Mutations in a nanobody directed at Haemophilus influenzae HI_1249

The target is the uncharacterized protein HI_1249, or possibly one domain of it: HPHAFIDIQTTPIIENNQLTGFSMKWTLDEPSSSAVIYDMKQARTKAEKQKLLDDVMGNIVSEHYFSYLYDAQNNKIKYSPRPKNYGINVQGLQLQYYFDVPLAHPQKLEKNTFSLQTYDPTYYVAMTYASKSAVDFSALSKNCQGKLIEPNVDEKIQAYASSLDKSQKNEDDSLGVMFAQKIIIQCE

The starting binder is a nanobody (VHH): QLQLVESGGGLVQAGGSLRLSCTASGSTYYMGWFRQGPGKEREFVAVISLIRGSTYYVDSVKGRFTISRDNAKNTLYLQMNSLKSEDTAVYYCAAAKNDLGPFSYWGKGTRVTVSS

Backbone model:
């Protein structure tokens, strides 16, 4: 663990002083990218290419965008099952999925705090913000502050993850959260 | 929990042939072979798509290696011909369970040694 890697970029979507969603870009590692790129080249028609994209988006939505969004009271904030503005970029040898994740209900920013993590619970896939610039807080109003918080990973946690690679018998759906970075949006 | 079980590695003379096998315990969308030579990073070798049957190879093995799949047996093959000493590596079977594409499932690997 991990066995595959996704670099993520996330931008909060703000409309009428409310949080309405997140714009995301997921860049796959080169091995995983090559498989998808070559499969796409075999799709000869516009309809075939669109079906491949729609099927991928369906799988992302079925996993709740691998994203866990909470308010200050630790209540889960729900997403729309209908992603917007989605597609695929190819950047050199790497494939990038992009999409908007709408919230089911817009969330008022004033006097609220939001916590977002994007991760694979099993940690087979490491989903990582490569730097602080991977999260774009520029749409936040003056009364809001955005932060990217690193996980507190010690050697015991790393050793545990390595031990699961040896066993292969059991997945641990609580592993990924231990390595997950956290976006905090805090508004006065 | 998807499991991948590899077999077929061994010692072979340069110019020889070997066939690797990998059996998957469940459905896969992509399957591929990767390898890691002594002191090197893991590198891509070949991939096949379940739905389209499309294949792709790293340039260094084109014309010598053939990836194929028996869907009825849920088994991936890598036929390696005209083997060279630089093909010496641990060969890993890998799979993506859906069309999202991350190779998140890996076998333990099988060692191929090509002697001169």
């Amino acid at each position: 663990h991990p066995h595959a890697f996704i670099d993520i970029q996330t931008t909060p979507i703000i409309e009428n002083n409310q949080l309405t969603g997140f714009s995301m870009k997921w860049t796959l590692d080169e091995p995983s990218s090559s498989a998808v790129i070559y499969d796409m080249k075999q799709a000869r028609t516009k309809a075939e290419k669109q079906k491949l994209l729609d099927d991928v988006m369906g799988n992302i939505v079925s996993e709740h965008y691998f994203s866990y969004l909470y308010d200050a009271q630790n209540n889960k904030i729900k997403y729309s099952p209908r992603p917007k503005n989605y597609g695929i970029n190819v950047q050199g040898l790497q494939l990038q999925y992009y999409f908007d994740v709408p919230l089911a209900h817009p969330q008022k920013l004033e006097k609220n705090t939001f916590s977002l993590q994007t991760y694979d619970p099993t940690y087979y896939v490491a989903m990582t913000y490569a730097s602080k610039s991977a999260v774009d807080f520029s749409a936040l109003s003056k009364n809001c502050q955005g932060k990217l918080i690193e996980p507190n990973v010690d050697e015991k946690i790393q050793a545990y993850a390595s031990s699961l690679d040896k066993s292969q018998k059991n997945e641990d759906d609580s592993l990924g959260v231990m390595f997950a970075q956290k976006i905090i949006i805090q508004c006065e | 929990q998807l499991q991948l079980v590899e077999s077929g590695g061994g010692l072979v003379q340069a110019g020889g042939s070997l066939r690797l096998s990998c059996t998957a315990s469940g459905s896969t969308y992509y399957m591929g072979w990767f390898r890691q030579g002594p002191g090197k990073e893991r590198e891509f070798v070949a991939v096949i798509s379940l739905i389209r049957g499309s294949t792709y190879y790293v340039d260094s093995v084109k014309g010598r290696f053939t990836i194929s799949r028996d869907n009825a047996k849920n088994t991936l093959y890598l036929q390696m011909n005209s083997l060279k000493s630089e093909d010496t590596a641990v060969y890993y079977c890998a799979a993506a369970k859906n069309d999202l594409g991350p190779f998140s499932y890996w076998g333990k690997g099988t060692r191929v040694t090509v002697s001169s």

The site centres on the target's helical stretches Pro31 to Gln42 and Leu52 to Glu63, with strand residues such as Tyr97 and loop residues such as His3 and Tyr124 nearby. The binder meets it with its CDR3 loop, around Asp99 to Tyr105, and with parts of its other loops and framework. Numbering is sequential along each chain and follows no antibody scheme. All structures and binding effects described here are computed predictions, and none has been measured.

The first step is S104A. Binder Ser104 lies against target Tyr124 and makes a backbone hydrogen bond to target His3. The mutation is predicted to be helpful and is carried forward. Alanine keeps both contacts, and binder Leu100 now reaches target Trp26. A methyl group probably suits the neighbouring aromatic ring better than a hydroxyl does.

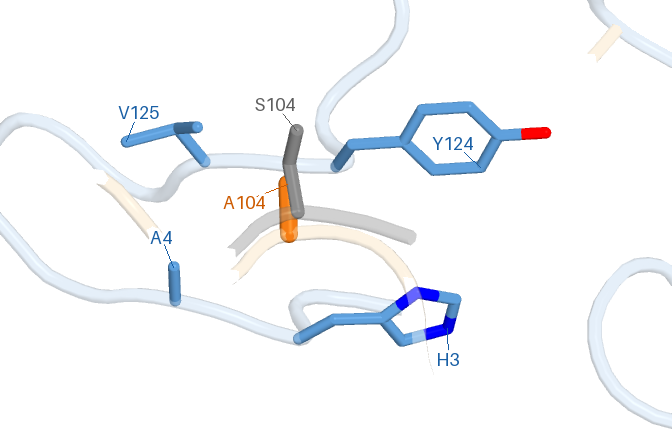
S104A is shown with target His3, Tyr124 and Val125, with the old side chain gray, the new one orange and target residues blue. Only one of the repeated predictions is pictured each time, with dashes for its possible hydrogen bonds; the text counts only contacts that most of the models share.

Next, G101Y replaces binder Gly101, which only grazes target Leu28, Ser32 and Val36. The change is predicted to be very harmful, and glycine stays. The mutant has no reliable modelled pose, so its contacts are unknown, but there is probably no room for a ring here.

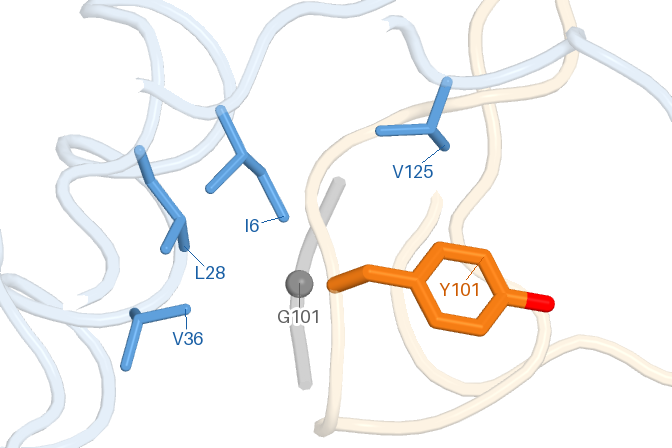
G101Y is shown with target Ile6, Leu28, Val36 and Val125.

D99N neutralizes binder Asp99, which rests on target Val56 and the like-charged Asp55 and hydrogen-bonds to target Asn59. It is predicted to be harmless but brings no gain and is not kept. Asparagine bonds to the backbone of target Asp55, while binder Tyr56 loses its bond to target Tyr38. Any relief of repulsion seems small or offset.

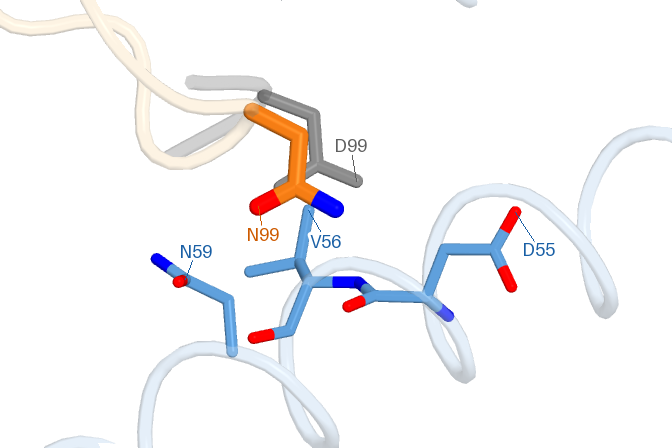
D99N is shown with target Asp55, Val56 and Asn59.

S49N lengthens binder Ser49, a hydrogen-bond partner of target Asp39. Predicted to be slightly helpful, it joins the running best. Asparagine keeps the bond, and binder Phe44 and Trp106 gain contact with target Ser34 and Pro31, respectively, although binder Arg52 and Tyr56 give up interactions. The benefit may come from a small shift in seating.

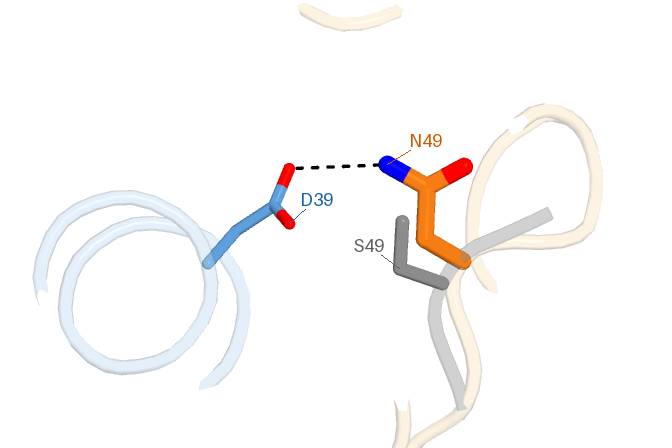
S49N is shown with target Asp39.

D99A trims binder Asp99, still beside target Asp55, Val56 and Asn59. The predicted effect is neutral, and the running best stands. Alanine touches the first two and bonds to the third through its backbone, which suggests that the carboxylate is dispensable.

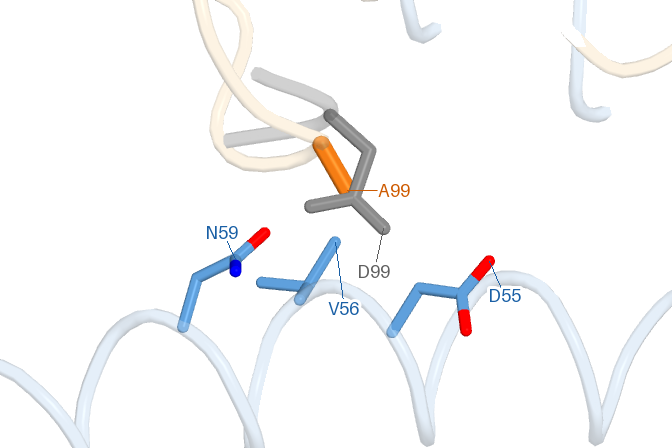
D99A is shown with target Asp55, Val56 and Asn59.

The next step pairs D99N with L100I. Binder Asp99 sits near target Asp55, while binder Leu100 touches target Ile60 and Tyr97 and makes a backbone bond to the latter. Together the mutations are predicted to be helpful, and both are kept. Binder Asn99 bonds to target Asn59 without the charge repulsion, and Ile100 lies against target Asn59 and Ile60 with its backbone bond intact. D99N alone was neutral earlier, so the branched isoleucine may contribute, but it is not tested separately.

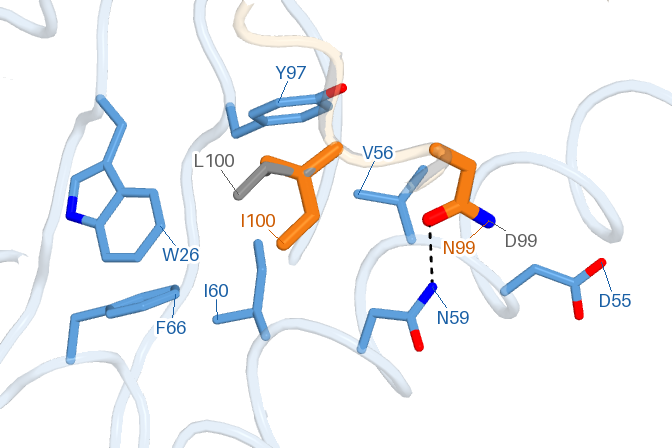
D99N and L100I are shown with target Asp55, Asn59, Ile60 and Tyr97.

Y30V shortens binder Tyr30, which in the starting model lies across target Ala35, Val36 and Asp39 and hydrogen-bonds to that aspartate. This is predicted to be very harmful and is discarded. No dependable pose emerges, but valine plausibly lacks both the reach and the hydroxyl needed to engage this helix.

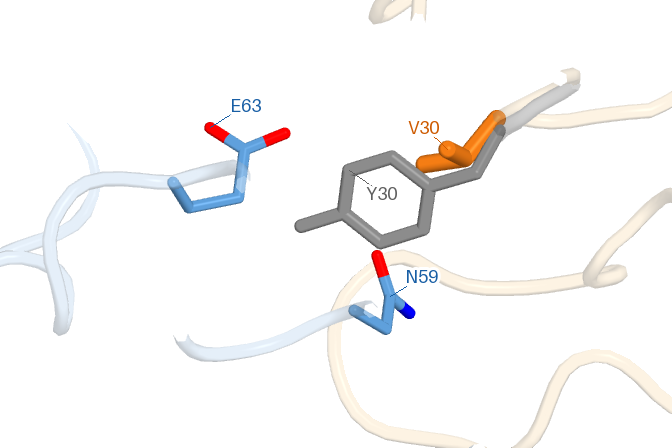
Y30V is shown with target Asn59 and Glu63, with the old binder laid onto the new pose.

T28S, L50V and P102L come together. Binder Thr28 and Leu50 have no lasting contact with the target, and binder Pro102 touches target Val125. The set is predicted to be helpful, and all three are retained. Binder Ser28 and Val50 remain out of steady contact, whereas Leu102 reaches target Ile6, Leu28 and Val125. Fuller coverage of this hydrophobic patch could outweigh contacts lost at target Pro31 and His3, although this step cannot divide the credit.

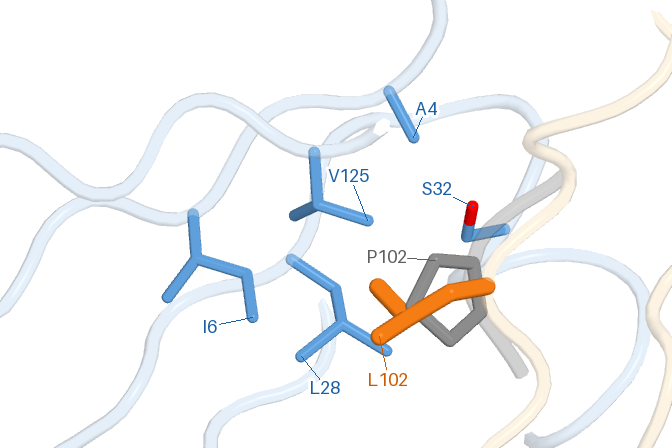
P102L is shown with target Ile6, Leu28 and Val125.

N99P and I100L alter the binder pair that covers target Asp55, Val56, Asn59 and Ile60. The combination is predicted to be harmless, with no advantage, and is set aside. Proline keeps the packing but loses the bond to target Asn59, while leucine adds packing against target Val56 and Tyr97. These effects may cancel, and isoleucine is evidently not the only workable choice.

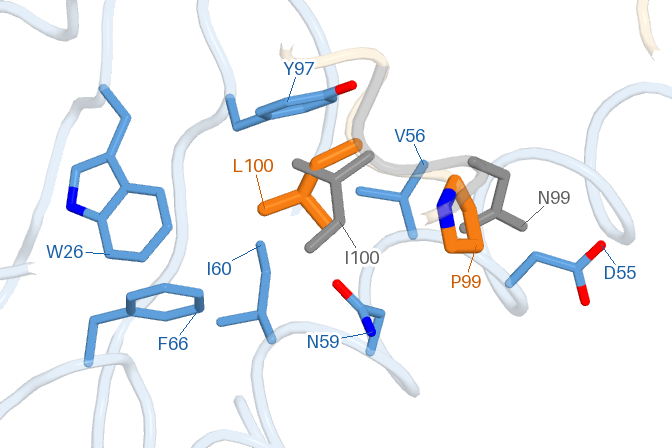
N99P and I100L are shown with target Val56, Asn59, Ile60 and Tyr97.

R52I replaces binder Arg52, which began in a salt bridge with target Asp39 but now only brushes target Leu52. Predicted binding is essentially unchanged, so arginine remains. Isoleucine makes only glancing contact with target Asp39, consistent with a position that has become peripheral.

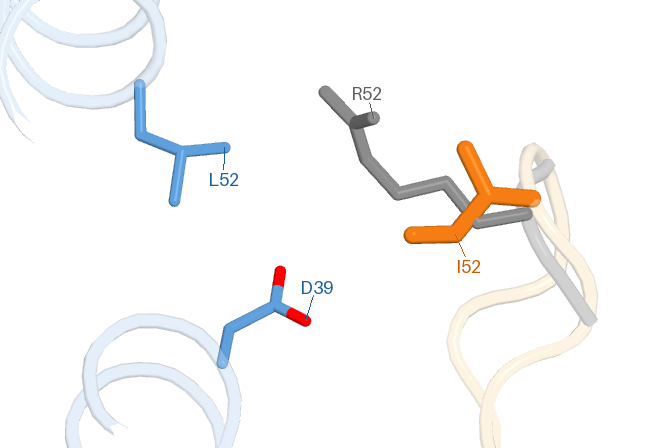
R52I is shown with target Asp39 and Leu52.

G101H adds a side chain to binder Gly101, whose backbone hydrogen-bonds to target Ser32. The mutation is predicted to be very harmful and is dropped. Histidine touches target Val36 and bonds to target Tyr97, but the Ser32 bond disappears, and binder Tyr30, Phe44 and Val47 lose contacts at target Ser34 and Ala35. As with tyrosine, bulk is the likely problem, here apparently levering the binder off the helix.

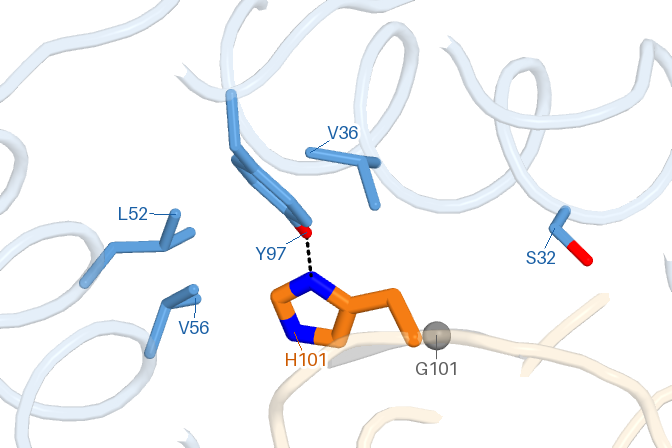
G101H is shown with target Ser32, Val36 and Tyr97.

N99H puts a ring in place of binder Asn99, which touches target Asp55 and Val56 and bonds to target Asn59. It is predicted to be harmless but no better, and asparagine is retained. Histidine contacts all three and bonds to Asn59 through both backbone and side chain. The position appears to accept quite varied chemistry.

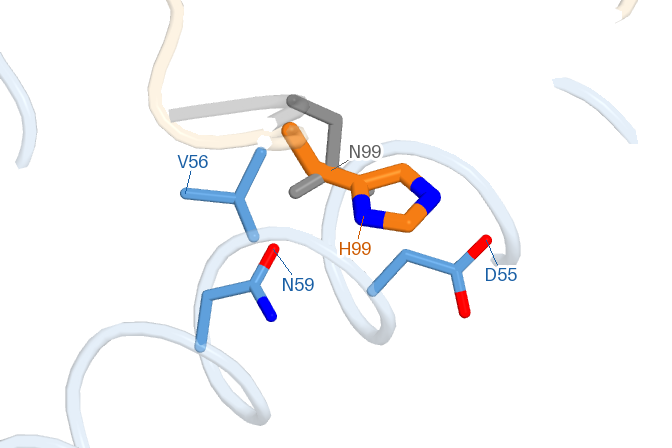
N99H is shown with target Asp55, Val56 and Asn59.

L102I moves the branch point of binder Leu102, which lies on target Ile6, Leu28 and Val125. The swap is predicted to be slightly helpful and enters the running best. Isoleucine keeps target Ile6 and Val125 but no longer packs against Leu28, so the contacts do not explain the small gain.

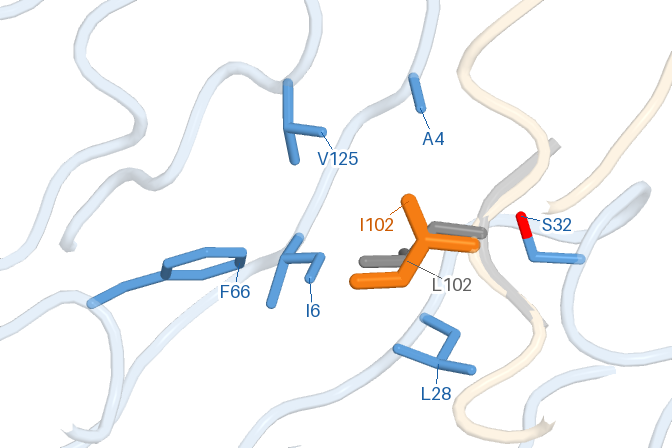
L102I is shown with target Ile6, Leu28 and Val125.

I102M places a longer, more flexible chain where binder Ile102 meets target Ile6 and Val125. The prediction is neutral, and isoleucine stays. Methionine also reaches target Phe66, while binder Trp106 loses its hold on target His3. The patch seems to accommodate several sizeable nonpolar side chains.

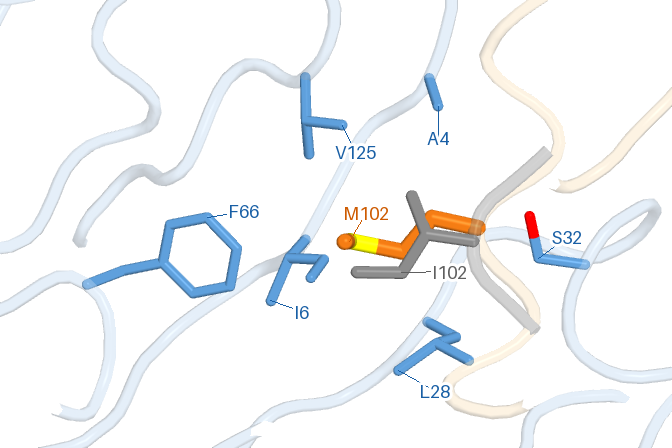
I102M is shown with target Ile6, Phe66 and Val125.

R52Y returns to binder Arg52, now in faint contact with target Asp39, Gln42 and Leu52. The mutation is predicted to be harmless without improving anything, and it is not adopted. Tyrosine finds no stable partner, again suggesting that this position contributes little.

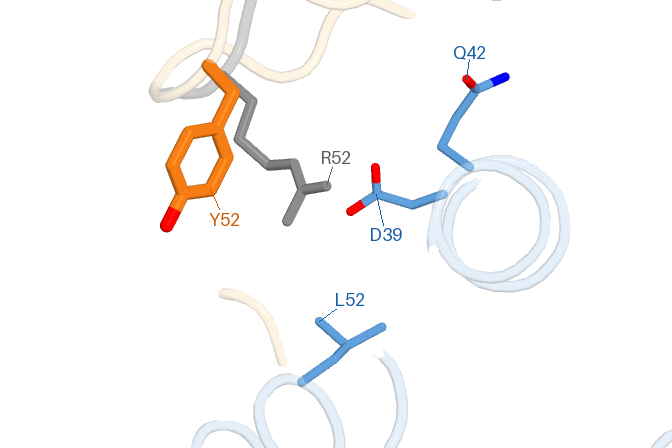
R52Y is shown with target Asp39, Gln42 and Leu52.

F103Y adds a hydroxyl to binder Phe103, which rests on target Ser32 and Ala35 and makes a backbone bond to Ser32. It is predicted to be harmful, so phenylalanine is kept. Tyrosine preserves these contacts and adds target Pro31, but binder Phe44 and Val47 lose contact with target Ser34 and Ala35, respectively. The hydroxyl may be hard to fit where the framework meets the helix.

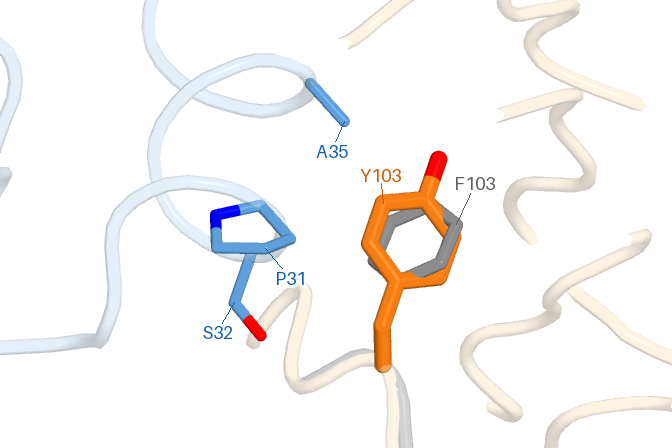
F103Y is shown with target Pro31, Ser32 and Ala35.

Another step combines Y30R, Y56H and A104M. Binder Tyr30 and Tyr56 both bond to target Asp39, Tyr56 also lies on target Tyr38 and Gln42, and binder Ala104 only skims target His3, Ala4, Tyr124 and Val125. The trio is predicted to be harmful, and none is kept. Binder Arg30 forms a salt bridge with target Asp39, and Met104 rests against target Tyr124 and Val125, but binder positions 49 and 56 lose their bonds to Asp39. Disruption of that network is a plausible cause, though no single mutation can be blamed.

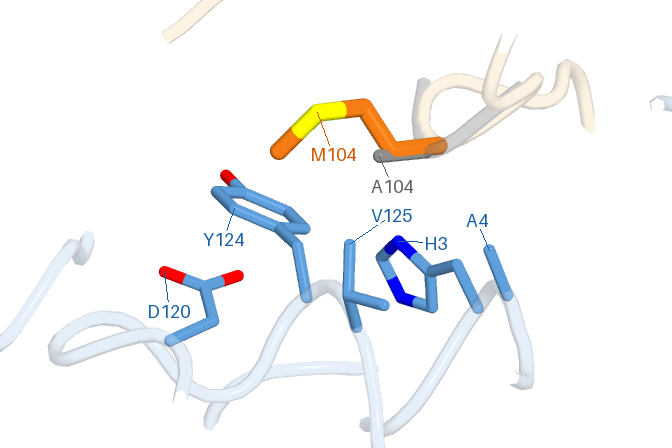
A104M is shown with target His3, Tyr124 and Val125.

I102P restores the original residue where binder Ile102 touches target Ile6 and Val125. The reversion is predicted to be harmful and is rejected. Proline reaches only Val125. This single change supports the inference that a larger hydrophobic side chain here contributed to the earlier gain from T28S, L50V and P102L.

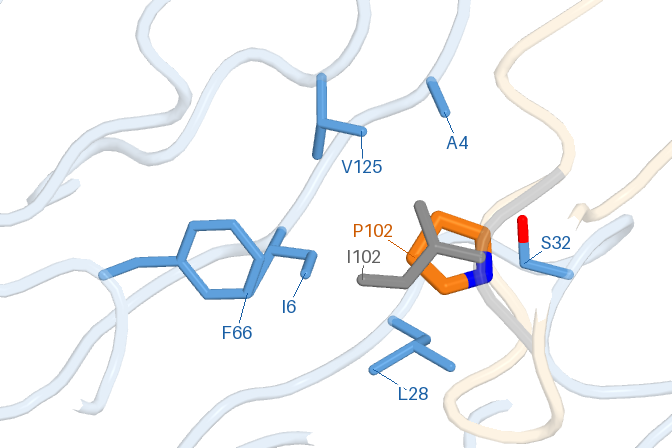
I102P is shown with target Ile6, Leu28 and Val125.

G101Q puts a flexible polar chain on binder Gly101, the backbone partner of target Ser32. It is predicted to be harmful, and the running best is unchanged. Glutamine keeps that bond, touches target Val36 and bonds to target Asp39, but binder Tyr30 loses its packing on Asp39 and binder Asn49 its bond there. Crowding again seems likely, perhaps milder than with the rings because glutamine can bend away.

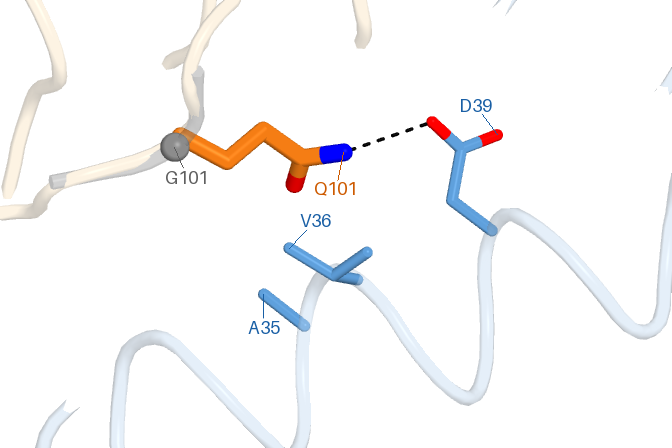
G101Q is shown with target Ala35, Val36 and Asp39.

The best design overall carries T28S, S49N, L50V, D99N, L100I, P102I and S104A. It has a confidently modelled interface and is predicted to be a large improvement on the start.

Its sequence is: QLQLVESGGGLVQAGGSLRLSCTASGSSYYMGWFRQGPGKEREFVAVINVIRGSTYYVDSVKGRFTISRDNAKNTLYLQMNSLKSEDTAVYYCAAAKNNIGIFAYWGKGTRVTVSS

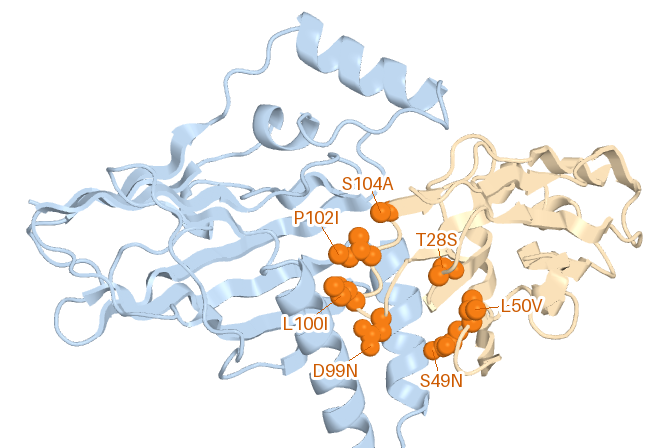
The whole final complex is shown with the target pale blue, the binder pale orange and the side chains that differ from the start as orange spheres.

Against this target, the predictions favor a closely fitting, mostly nonpolar CDR3. Binder position 100 suits isoleucine or leucine against target Ile60, with a backbone bond to target Tyr97. Position 101 calls for glycine beside target Ser32, and position 102 for isoleucine, leucine or methionine on target Ile6 and Val125. Phenylalanine is preferred to tyrosine at 103, and alanine to serine at 104. Outside that loop, the predictions favor hydrogen-bond donors around target Asp39, supplied by binder Tyr30, Asn49 and Tyr56, with binder Phe44 and Val47 resting on the same helix.

Binder positions 52 and 99 tolerate variety but offer little predicted gain on their own. The changes to avoid are added bulk at 101, proline at 102, a hydroxyl at 103 and valine in place of Tyr30. New local contacts are a poor guide by themselves, since several mutations gain them while loosening the binder's modelled hold on target Ser34 to Asp39 and are predicted to be harmful overall.